User: This nanobody is designed against a DUF4440 domain-containing protein from Actinomycetes. How does it sit?

Target: MTAREEVVRHHRVIERWLSGEPGQEFAEFERAHADAFTLTGPDGRTLEREQVMRQVRDLRGAAPGLRIEIRDVRVVAESGPLLVAAYQEWQEGGARRSTVVFRRAGEELRWLHLQETWLNPPA

Starting nanobody, numbered sequentially: EVQLVESGGGLVQPGGSLRLSCAASGFTLDSYIMAWFRQAPGKEREGVSGILPFFYTAYYADSVKGRFTISSDNAKNTVYLQMNSLRPEDTAVYYCARVATDLRSWENPDGVDYWGKGTLVTVSS

Predicted structure:
Amino acid sequence: MTAREEVVRHHRVIERWLSGEPGQEFAEFERAHADAFTLTGPDGRTLEREQVMRQVRDLRGAAPGLRIEIRDVRVVAESGPLLVAAYQEWQEGGARRSTVVFRRAGEELRWLHLQETWLNPPA
Amino acid sequence: EVQLVESGGGLVQPGGSLRLSCAASGFTLDSYIMAWFRQAPGKEREGVSGILPFFYTAYYADSVKGRFTISSDNAKNTVYLQMNSLRPEDTAVYYCARVATDLRSWENPDGVDYWGKGTLVTVSS
Repeated sequence: MTAREEVVRHHRVIERWLSGEPGQEFAEFERAHADAFTLTGPDGRTLEREQVMRQVRDLRGAAPGLRIEIRDVRVVAESGPLLVAAYQEWQEGGARRSTVVFRRAGEELRWLHLQETWLNPPA
Repeated sequence: EVQLVESGGGLVQPGGSLRLSCAASGFTLDSYIMAWFRQAPGKEREGVSGILPFFYTAYYADSVKGRFTISSDNAKNTVYLQMNSLRPEDTAVYYCARVATDLRSWENPDGVDYWGKGTLVTVSS
């Protein structure tokens, strides 16, 4: 599993969950994240794994028709069980630049920390 | 207690701009859809724009696409509506709304569980 493949895969899971697609399980989203996962959004707040899981679970079907385009995935560094990648996330209404720290788990990459900033701040 | 407090309404000439703010308290934006609705005299309340703040995902009525921009500052628990290229047809009371978590459509007023008091926008030459 490459970093690009995992970033794309994860965002397709998010799209399906937010569209309310039958058969998309929340467990697929949840298992992507390491136990110590944290998310720092572009507003500077950091959320812990439990908060993120609870909030995303509550949003099934909340964004029908959402399309997320992933651009410019780049591996920044690899060391032992850790892989750091950067990418852009584009949606109608805005774009974010993200850095993710992955932890290897067998052939899979688990999201350990995600830091986001605005590429184009909203108006 | 949940409160939604709008500000920023006023009188503006056609072609002008206004920025509305909705300060939320008693809950965090992250698990909700937030929306702006408007009601012109003699008309039913209609959806203008919606946002899913956790993902920063925005929705717009066709009549405002390209002219209005919804956004949020999640740290300030505040939603904004930037209104550009205003037309007389945009004259209305604008309401901030929290959409109930068990509803999926931002534009359905029956899905709203809390309304703000509204702020009047008048577009007149």

Model: Mostly on CDR2. Its L52, F54 and F55 cover a hydrophobic, largely helical patch made of target I14, L18, L47, V56 and L59, while its Y56 lies against target P42, R96 and W118. In CDR1, D30 forms a salt bridge with target R45. CDR3 touches target G61 through R104, and the framework meets the target's C-terminus. All structures here, and all gains or losses in binding, are computed rather than measured.

User: What happens with D30H, S31A, F55Q and Y56W?

Model: Predicted affinity decreases sharply, and no reliable pose emerges. The variant removes the acid facing target R45, puts a polar amide where F55 meets target I14 and L18, and enlarges Y56. Any of these could contribute.

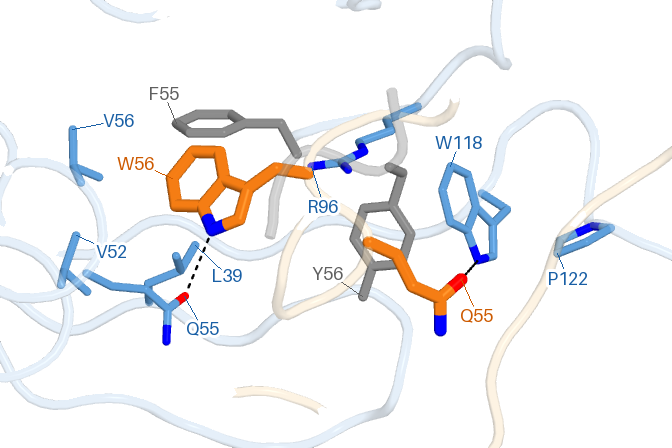
Y56W and F55Q near target V56, R96 and W118, with old side chains gray, new ones orange and target residues blue. Each close-up shows one of several predicted models, with close polar atoms joined by dashes; only those that persist from model to model count as bonds in the text.

User: And D30F, Y32L, Y59G and T101H?

Model: This variant is less likely to bind, by the model. F30 rests against target R45 and L47 but cannot form the salt bridge, and G59 gives up the tyrosine's contact with target A63. L32 and H101 offer the target little. The lost charge pair and packing may both matter.

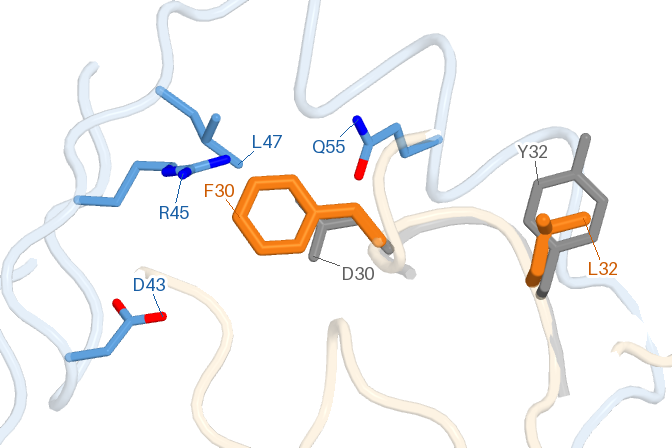
D30F and Y32L with target D43, R45, L47 and Q55.

User: What about D30L with F54T?

Model: Predicted affinity is far lower, with no dependable pose. Leucine cannot pair with target R45, and threonine is probably too small to replace the F54 ring across target L47, Q55, V56 and L59.

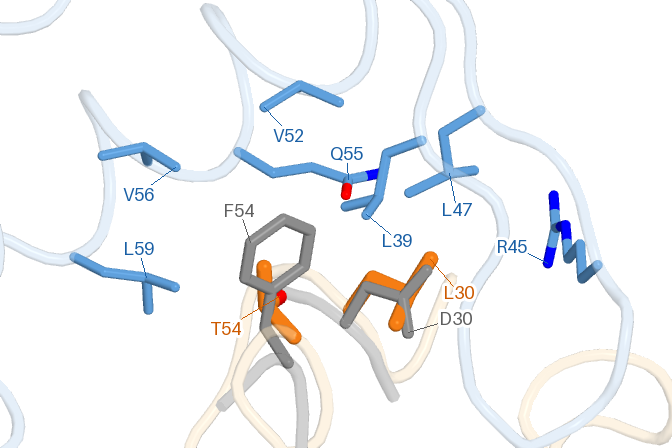
D30L and F54T with target R45, L47, V56 and L59.

User: How do L52R and Y56D fare?

Model: By the model, binding becomes much less likely, and the pose is uncertain. L52 normally sits against target L18, L59 and A62, and Y56 against target P42, R96 and W118. Burying charges there is plausibly costly.

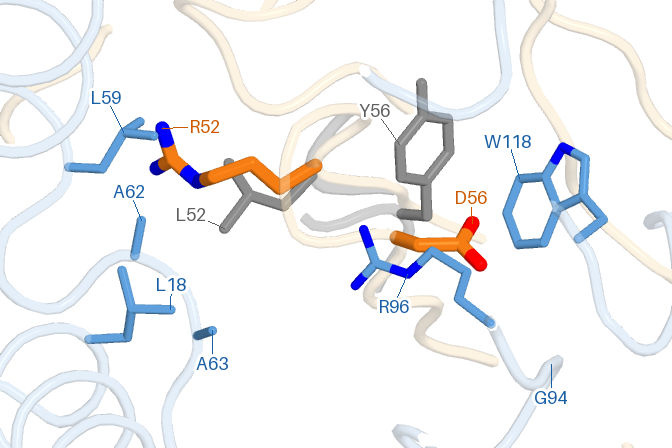
L52R and Y56D, overlaid on the earlier design's pose, with target L18, L59, R96 and W118.

User: What do I33V and R104F do?

Model: Predicted affinity increases, and this becomes the working design. Where R104 touches target G61, F104 lies against target L59 and A62, extending the hydrophobic contact into CDR3. V33 only grazes target A62, and binder Y59 gains a hydrogen bond to the backbone of target P64. The new ring is the likelier cause, though the replacements come together.

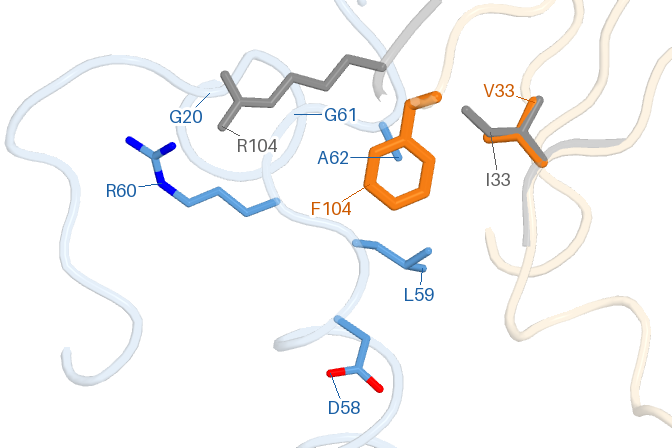
R104F and I33V with target L59, G61 and A62.

User: How about S31F and F54G?

Model: Predicted affinity decreases relative to the working design. F31 gains contact with target Q55, but G54 leaves target L47, V52, V56 and L59 without their aromatic partner. Neighbouring F55 also loses target I14 and V56, suggesting that F54 helps seat the loop.

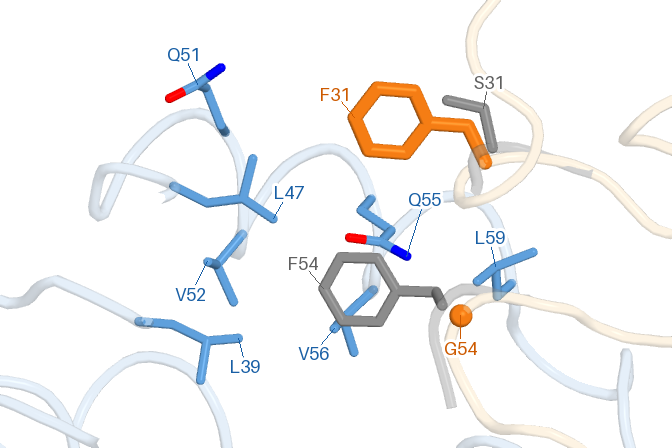
F54G and S31F with target L47, V52, Q55, V56 and L59.

User: And F54E with F104L?

Model: The model finds this variant far less likely to bind and cannot place it reliably. Glutamate brings a charge to the hydrophobic surface under F54, while leucine offers target L59 and A62 less area than F104. Both are plausible costs.

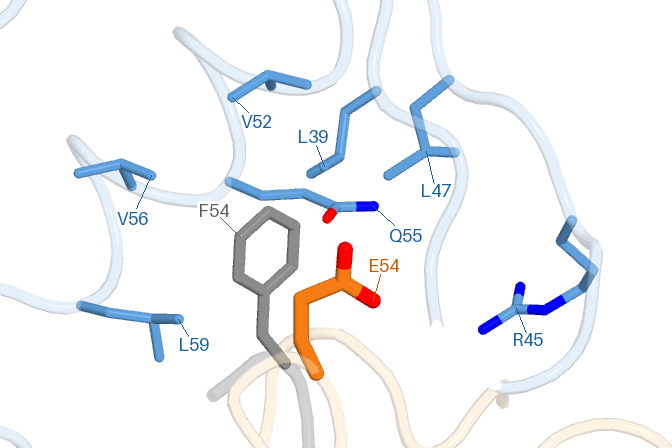
F54E with target L47, V52, V56 and L59.

User: What comes of D30E, L52I and F54S?

Model: Predicted affinity is much lower. E30 keeps the salt bridge with target R45, though it nears the like charge of target D43. I52 holds target L59 and A62 and adds A63. S54, however, only brushes the surface that phenylalanine covers, making it the main suspect.

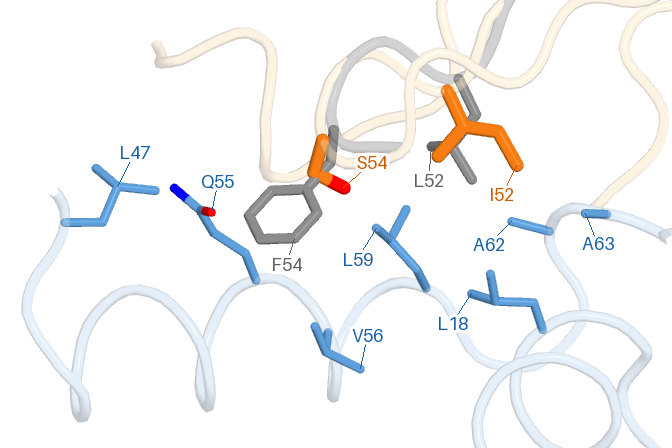
F54S and L52I with target L47, V56, L59, A62 and A63.

User: What about L52A and F104A?

Model: Predicted affinity decreases steeply, leaving no trustworthy pose. Both original side chains rest on target L59 and A62, and methyl groups probably cannot fill that shared space.

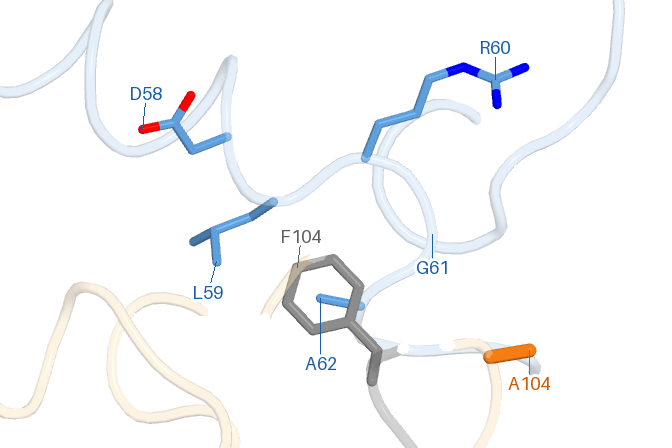
F104A, overlaid on the earlier design's pose, with target L59, G61 and A62.

User: And D30E, A100S, D102S and G111A?

Model: This variant is more likely to bind, by the model, and takes over as the working design. E30 preserves the salt bridge with target R45 despite lying near target D43, and binder V33 settles against target A62. The CDR3 positions make no lasting contact before or after, so the contacts leave the gain largely unexplained.

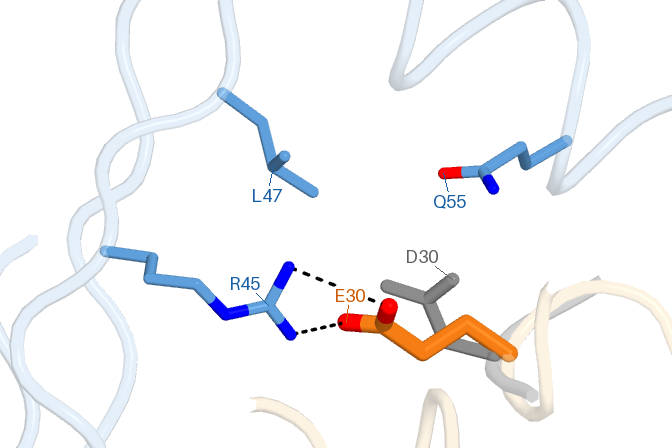
D30E with target R45, L47 and Q55.

User: What follows from A58T, V99I and T101K?

Model: Predicted affinity is higher, so these join the working design. Unlike the threonine, K101 reaches target D58, lying against it and forming a salt bridge. T58 grazes target E92 and G93, I99 makes no steady contact, and binder F54 loses touch with target L59. The new charge pair probably helps, but it is not tested alone.

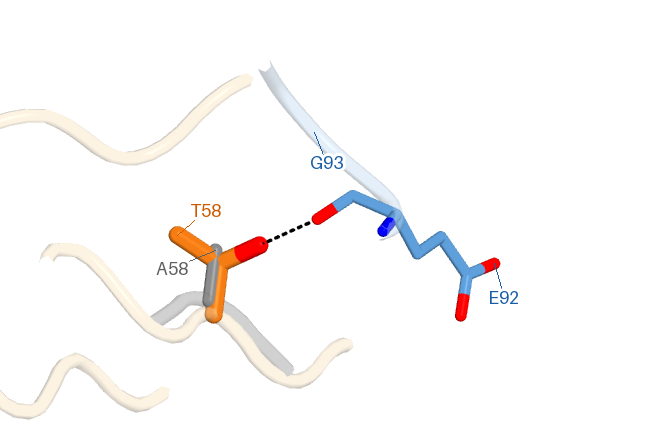
A58T with target E92 and G93.

User: How do F54L and F104V compare?

Model: Predicted affinity decreases. L54 touches target Q55 and L59 but misses L47 and V56, while V104 keeps target A62 and loses L59 and G61. Hydrophobicity alone seems insufficient without the reach of the rings.

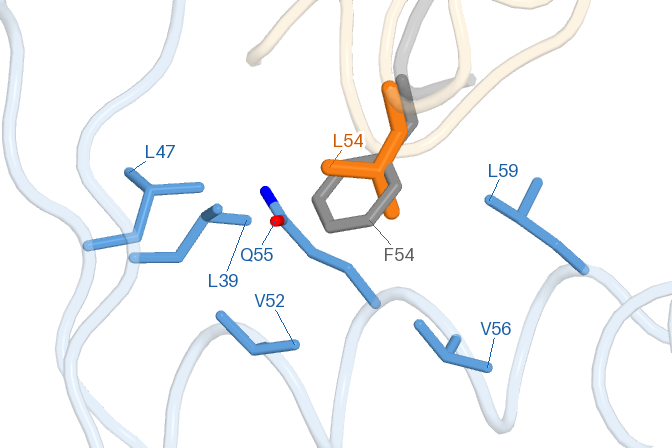
F54L with target L47, Q55, V56 and L59.

User: What about S31G, F55L, Y59L and F104W?

Model: Binding is far less likely, by the model. L55 keeps target L18 but loses I14, V56 and the backbone hydrogen bond to R96. Binder L59 cannot make the tyrosine's hydrogen bonds to the backbone of target A63 and P64. W104 shifts to target A63, P64 and L66, and G31 still makes little contact. The cost may be spread across several replacements.

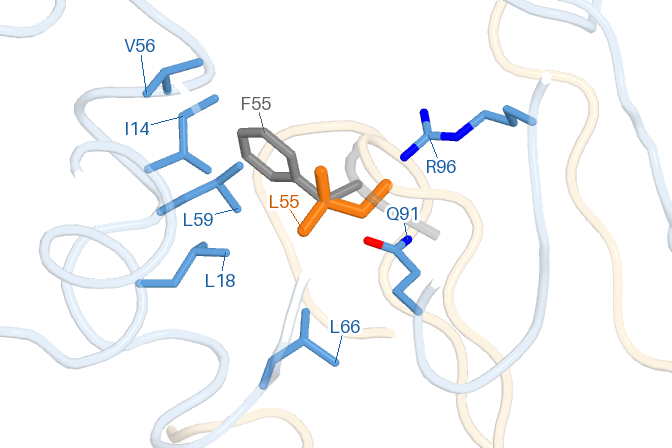
F55L with target I14, L18, V56, Q91 and R96.

User: And S31T with T57L?

Model: Predicted affinity is lower. T31 gains contact with target Q55. L57 still meets target L66 but loses A63 and, lacking a hydroxyl, the threonine's hydrogen bond to target Q91. Binder Y56 picks up a backbone bond to that glutamine, apparently without making up for the losses.

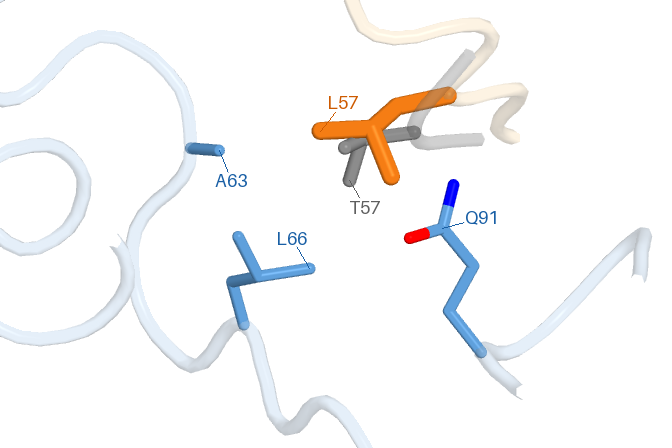
T57L with target A63, L66 and Q91.

User: What happens with S31L and F104W?

Model: The model makes this variant less likely to bind. L31 rests on target Q55, and W104 keeps target L59, G61 and A62 while adding a hydrogen bond to the backbone of target R60. Binder K101 no longer lies against target D58, but the contacts do not clearly explain the decline.

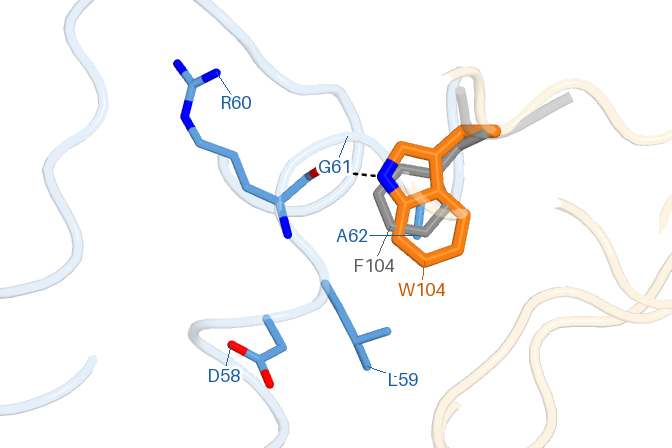
F104W with target L59, R60, G61 and A62.

User: Which design is best overall?

Model: The working design carrying D30E, I33V, A58T, V99I, A100S, T101K, D102S, R104F and G111A. Its predicted affinity is far higher than the starting design's, and its interface is modelled with confidence.

Final nanobody: EVQLVESGGGLVQPGGSLRLSCAASGFTLESYVMAWFRQAPGKEREGVSGILPFFYTTYYADSVKGRFTISSDNAKNTVYLQMNSLRPEDTAVYYCARISKSLFSWENPDAVDYWGKGTLVTVSS

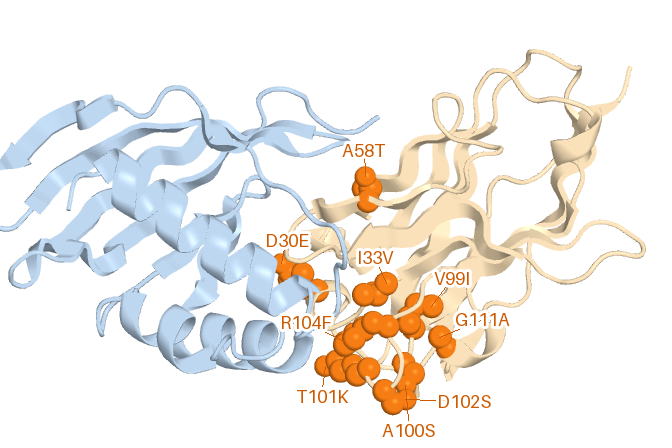
The final complex, with the target pale blue, the binder pale orange and side chains that differ from the start as orange spheres.

User: So what does this target want from a binder?

Model: The predictions favor a hydrophobic CDR2 center: L52 on target L18, L59 and A62, F54 on target L47 and V56, F55 on target I14 and L18, and Y56 against target P42, R96 and W118. F104 extends that surface over target L59 and A62. Around it, they favor an acid at binder position 30 for target R45, a lysine at 101 for target D58, and the hydroxyls of T57 and Y59 for target Q91 and the A63–P64 backbone.

They disfavor smaller or charged side chains in the center, and loss of those surrounding polar contacts. Variants with a bulkier residue at 31 or tryptophan at 104 also have lower predicted affinity. Because every variant combines replacements, each single-position preference remains an inference.